Scientist: The target is nitrogen regulatory protein P-II from Eubacteriales: MKGLVIYIRREKLDAVCAVLRRHNAAGFSVSNVEGCGRRKRQIDIEDVAAIPALEPEHLAAKLRVYTVVPDAVVDTLVDEICTAAATDRFGDGKIFIVPVEDAIRIRTRERGETAL

The starting minibinder is: SEELRKNIERLLKFFKRNGVRVYPIYKRSPVAEYESEEPTEPPVSQEILIKAMELLFFLLDELEEEEQ

Predicted starting complex, target first:
Amino acid sequence: MKGLVIYIRREKLDAVCAVLRRHNAAGFSVSNVEGCGRRKRQIDIEDVAAIPALEPEHLAAKLRVYTVVPDAVVDTLVDEICTAAATDRFGDGKIFIVPVEDAIRIRTRERGETAL
Amino acid sequence: SEELRKNIERLLKFFKRNGVRVYPIYKRSPVAEYESEEPTEPPVSQEILIKAMELLFFLLDELEEEEQ
């Protein structure tokens, strides 16, 4: 199973949510992407610790949508989300596809894709 | 800038080592879709992954604006 971390323009949220509802029935979260202020952000990993922090204005321009989906639907979802969110201009956003080791439904203790 | 590109490369290598694929919504983005490798390092926290994603996202936007 994979996590989809979706950074999109604010005005594209409704279109992306429609795609997700067709495939994922509402198992997703939406967050504002906010900066850490005007100071450099430290990332606690060796390879990237020296990279300067981003300015808050860029962070406030996007929304982050997160969902966990079965492997089988990843490519279809990515294609449909890109179609729904694209304006064919730079700054349209990015999708990160992250491996998810397991998912557990707390109520039933179901594991894996059945817990989604 | 050359420093910007080097930092982007560091982040892309970090994501590759952690099995994260990066897919641009903008088709003409300088970052092409690529397959992740199997993770070769201990798992990092999800908080670190999210921070790195935000950093890469904004560095790529900056690069795309410079190349306009």

Colleague: Every structure and effect here comes from a computed assessment of the interface, not from measurement.

Scientist: What happens with N to R at binder position 18 and M to E at 53?

Colleague: The mutant is predicted to bind better and becomes the current lead. The start has no reliable pose, but now E53, on the second helix, rests against target V5, Y7 and F96, hydrogen bonding to Y7 and forming a salt bridge with target R64. Binder R18 only grazes target D47 and P99, so E53 looks more influential, though neither change is isolated.

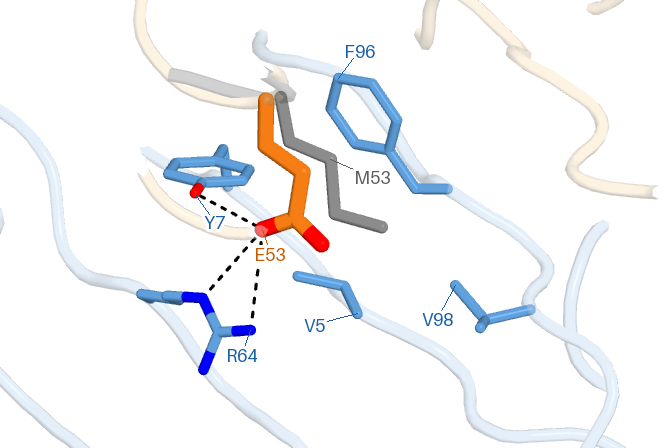
M to E at position 53 near target Y7, R64 and F96, with the old side chain gray, the new orange and target residues blue. The close-ups each come from a single predicted structure, whose polar contacts are dashed; the text goes by what most predictions agree on, which may be fewer bonds.

Scientist: And G to V at position 19 with R to M at 21?

Colleague: That is expected to reduce affinity sharply. In the lead, G19 sits in a loop brushing target I97 and P99, while R21 pairs backbone to backbone with target I97. The mutant has no dependable pose. Branched valine may strain the turn into that strand.

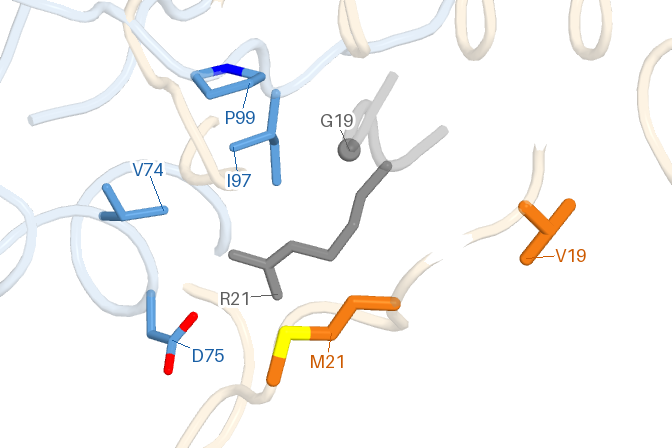
G to V at position 19 and R to M at 21, overlaid on the earlier pose, near target D75, I97 and P99.

Scientist: What about V to A at position 22, L to M at 56 and F to Q at 57?

Colleague: Together they are predicted to be damaging. Binder V22 and L56 cover target F96, and F57 lies against target Y7, L59, K62, G93 and K94. No convincing pose remains, perhaps because this hydrophobic cover thins.

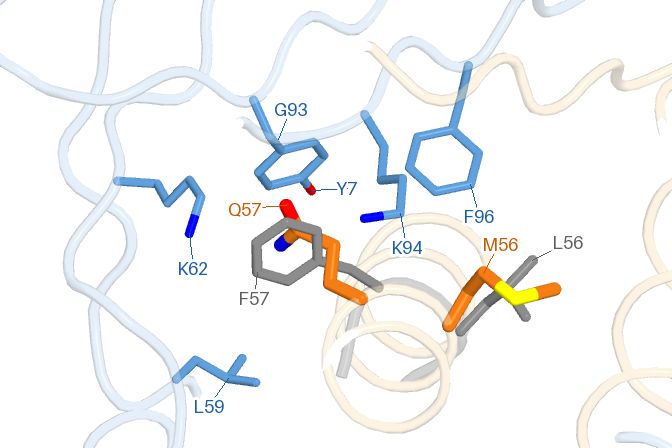
L to M at position 56 and F to Q at 57, near target Y7, K94 and F96.

Scientist: Take R to E at position 17 and G to Y at 19.

Colleague: The mutant is predicted to bind far worse, and its placement becomes uncertain. Binder R17 has a salt bridge to target D47, which glutamate would likely repel. The loop glycine near target P99 again gains bulk, so either change could be responsible.

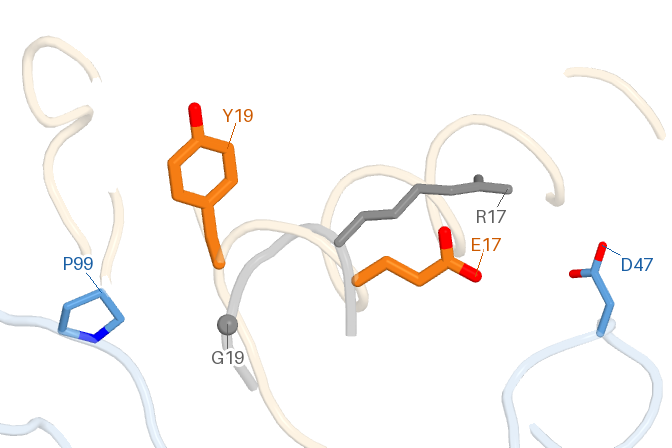
R to E at position 17 and G to Y at 19, near target D47 and P99.

Scientist: How about Y to R at position 26, I to T at 48 and L to D at 60?

Colleague: These are expected to enhance affinity, and all carry forward. Binder D60 keeps leucine's contact with target K94 and adds a salt bridge. R26 only skims the target loop around D88, where tyrosine lay closely, and T48 loosens contact with target I45. The new charge pair may help, but its share is unknown.

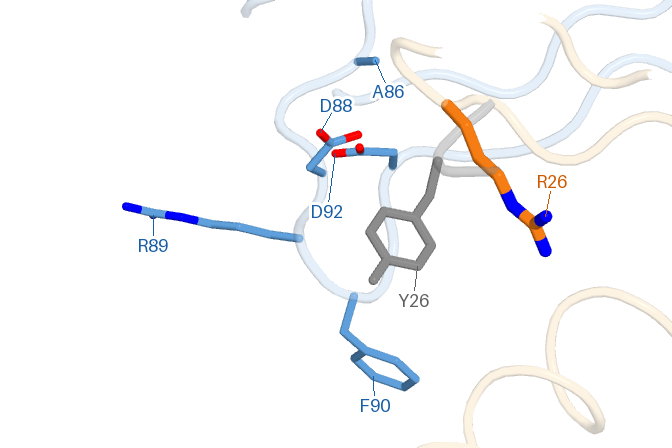
Y to R at position 26, near target D88, R89 and F90.

Scientist: And E to M at position 53 with D to L at 60?

Colleague: These reversions are predicted to diminish binding. Both side chains keep their packing, but position 53 loses its bonds to target Y7 and R64, and position 60 its salt bridge to target K94. Packing alone seems a poor substitute for at least one of these polar interactions.

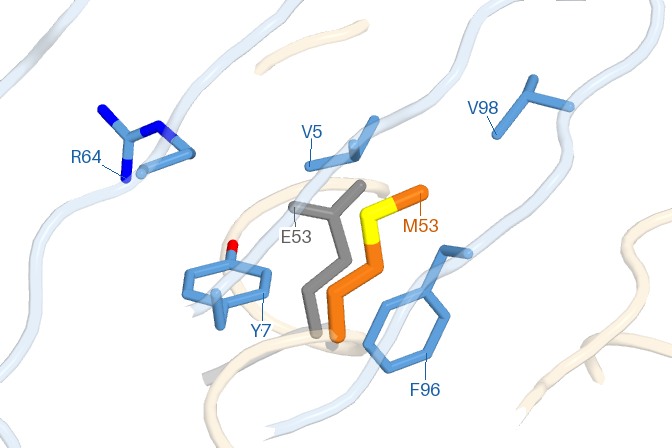
E to M at position 53, near target Y7, R64 and F96.

Scientist: What of L to V at position 11 and R to Y at 21?

Colleague: They are predicted to be very damaging, leaving no trustworthy pose. Binder L11 touches target V48 and I51, which shorter valine may not reach, and tyrosine may fit poorly where R21 lies along target I97.

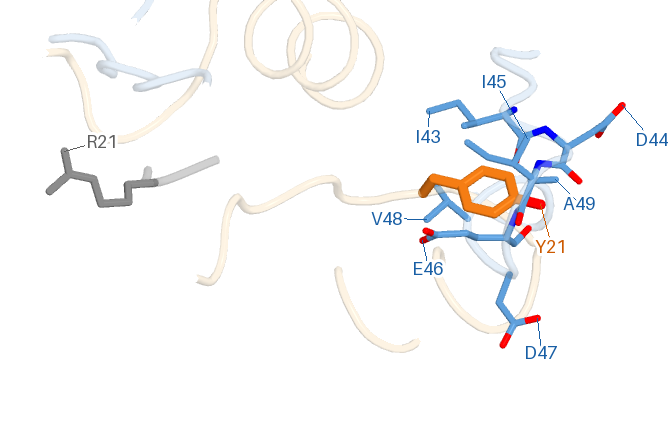
R to Y at position 21, overlaid on the earlier pose, with target I45, E46 and D47.

Scientist: And P to D at position 24?

Colleague: It is predicted to boost binding and joins the current lead. Proline has only glancing contact with target C82, G93 and K94, whereas aspartate forms a salt bridge with that lysine. Binder R26 also settles against target D88, R89 and D92. Charge pairing and a less constrained strand are both plausible reasons.

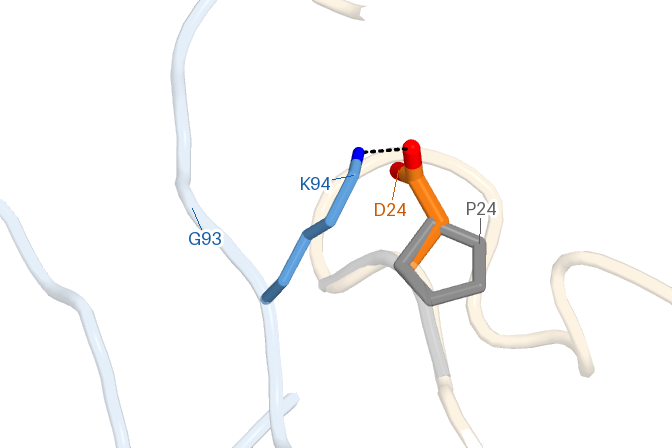
P to D at position 24, beside target G93 and K94.

Scientist: What does V to W at position 22 do?

Colleague: It is expected to reduce affinity. Tryptophan retains valine's contact with target F96 and also reaches target K94. The contacts don't explain the decline, though the large ring may crowd the site.

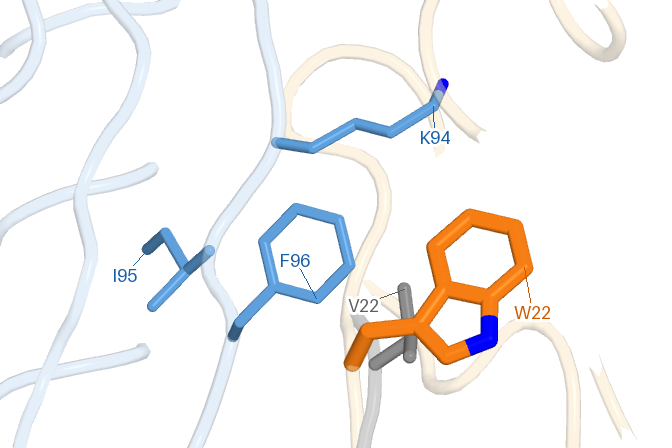
V to W at position 22, near target K94, I95 and F96.

Scientist: And L to N at position 56?

Colleague: That mutant is predicted to bind much worse. Leucine sits on target F96, while asparagine meets target Y7 and K94 in a shifted pose. The binder's first helix loses contacts with target D47, V48 and I51, suggesting that the leucine helps position the whole binder.

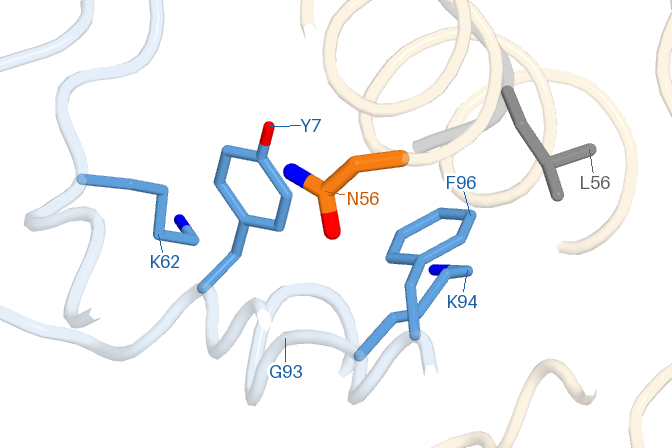
L to N at position 56, with the old binder overlaid on the new pose, near target Y7, K94 and F96.

Scientist: Consider N to E at position 7 with D to L at 60.

Colleague: The pair is predicted to be advantageous and is kept. Binder E7 touches target I51, as asparagine did. L60 gives up the salt bridge to target K94, but binder D61 forms one instead. An acid at 60 thus seems dispensable, which points to losing E53 as the likelier problem in the double reversion.

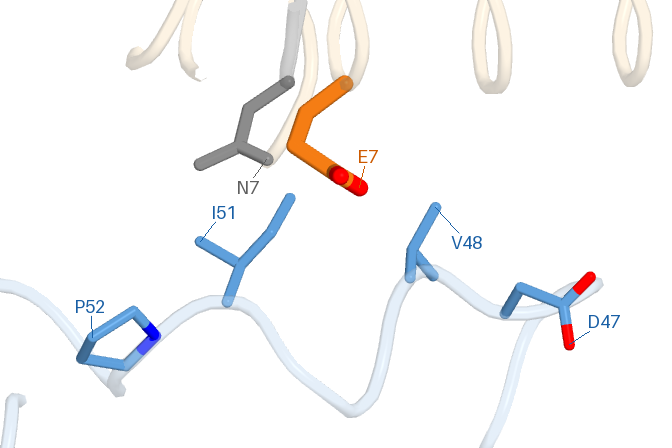
N to E at position 7, near target V48 and I51.

Scientist: What about R to N at position 21?

Colleague: It is predicted to diminish binding. Backbone pairing with target I97 survives, but the salt bridge that R21 makes to target D75 in the current lead disappears. Arginine's reach and charge probably matter here.

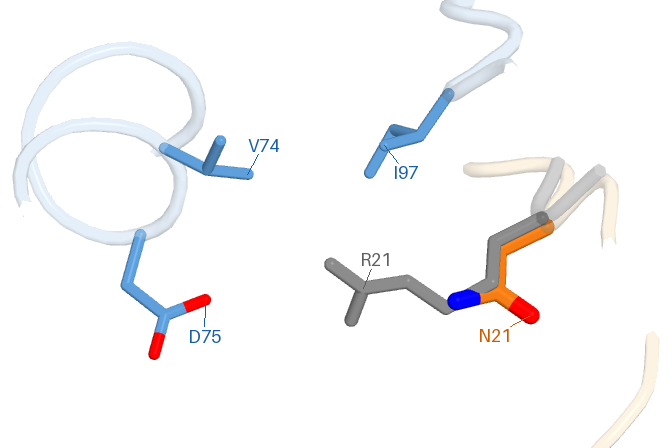
R to N at position 21, near target V74, D75 and I97.

Scientist: And F to K at position 14 with E to V at 64?

Colleague: They are expected to reduce affinity greatly. Binder F14 leans on target I45, whereas lysine finds no stable partner. Position 64 touches target F90 either way, so the lost hydrophobic contact is the likelier cause, though it isn't isolated.

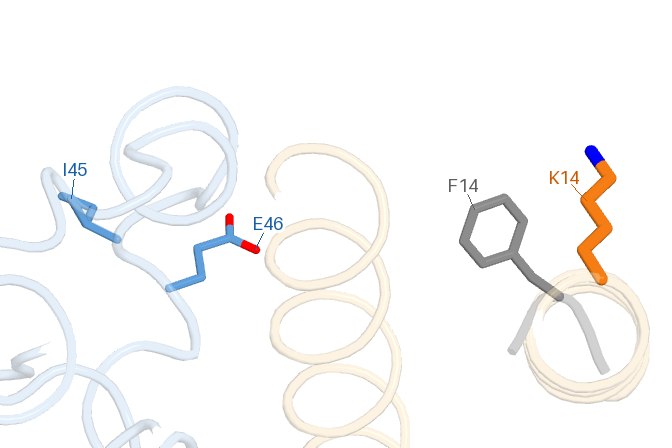
F to K at position 14, near target I45 and E46.

Scientist: How about F to T at position 15, I to N at 25 and T to L at 48?

Colleague: The combination is predicted to be severely damaging, with no reliable pose. In the lead, F15 meets target F96 and T48 meets target I45. Binder I25 nestles among target C82, A85, A86 and I95, with a backbone bond to target G93. Polar replacements at 15 and 25 probably suit these nonpolar surfaces poorly.

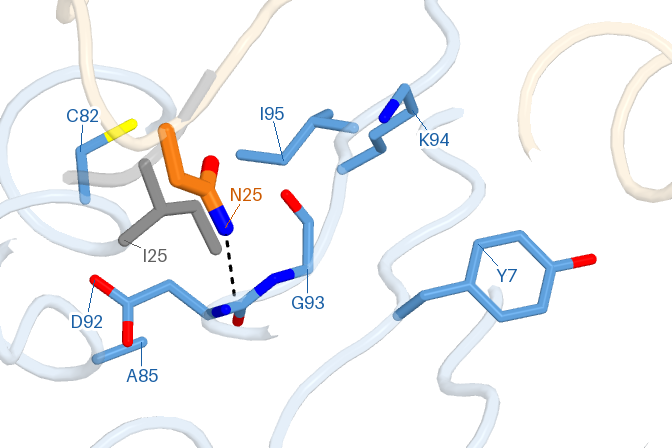
I to N at position 25, among target C82, A85, G93 and I95.

Scientist: And F to D at position 57?

Colleague: It is predicted to bind better and becomes the current lead. The ring lies against target Y7, L59, K62 and K94, while aspartate forms salt bridges with both lysines. Binder D61 also gains a bridge to target K62, although binder D24 loses its own to target K94. Matching charge appears more useful here than broad packing.

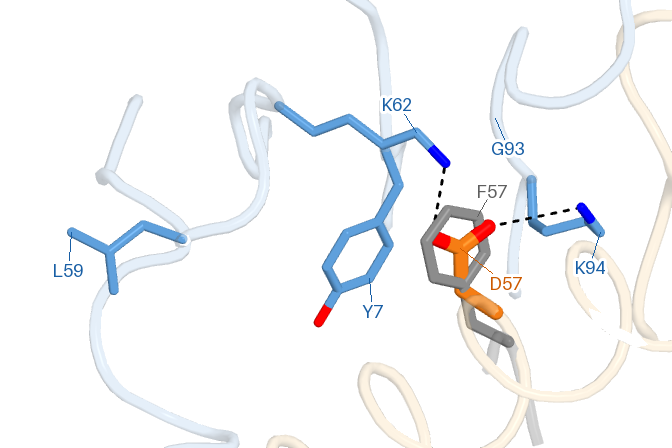
F to D at position 57, near target Y7, K62 and K94.

Scientist: What about F to Y at position 58 with L to R at 60?

Colleague: That is predicted to diminish binding substantially. The pose moves, position 58 trades target L54 and P56 for K40, and R60 has no consistent contact where leucine touched target K94. Repulsion from that lysine is plausible, but tyrosine may contribute too.

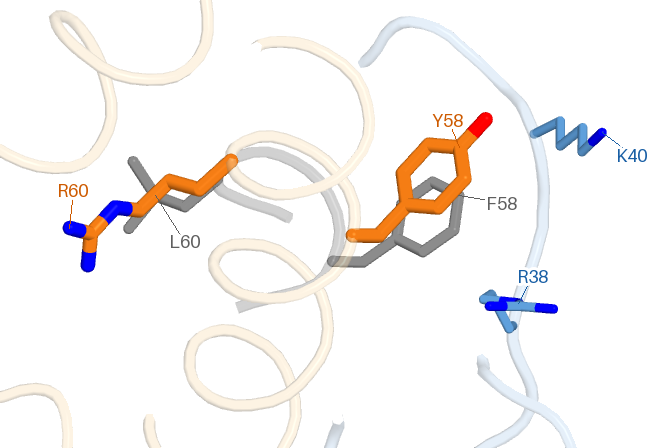
F to Y at position 58 and L to R at 60, with the old binder overlaid on the new pose, alongside target R38 and K40.

Scientist: Which design is best overall?

Colleague: The lead that gains D57, which is predicted to bind far better than the start. It also carries E7, R18, D24, R26, T48 and E53, with position 60 back to leucine: SEELRKEIERLLKFFKRRGVRVYDIRKRSPVAEYESEEPTEPPVSQETLIKAEELLDFLLDELEEEEQ

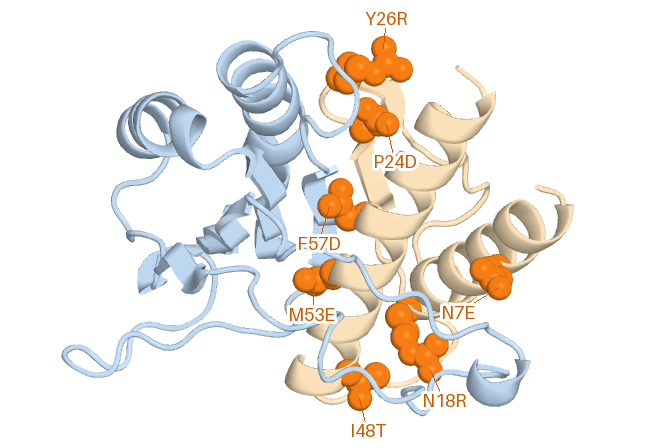
The final complex, with the target pale blue, the binder pale orange and side chains that differ from the start as orange spheres.

Scientist: So what does this target want from a binder?

Colleague: The predictions favor acids facing its basic residues: binder E53 at target R64 and Y7, and binder D57 and D61 at target K62 and K94, with aspartate over proline at binder position 24. They favor backbone pairing from binder R21, Y23 and I25 to target I97, I95 and G93, keeping arginine at 21. Moderately sized hydrophobic residues, binder V22 and L56, suit target F96, so avoid great bulk at 22 or a small polar residue at 56.

Less certainly, since the evidence comes from combined changes, they favor keeping binder L11, F14, F15, I25 and F58 nonpolar and retaining G19, while avoiding an acid at 17 or a positive charge at 60.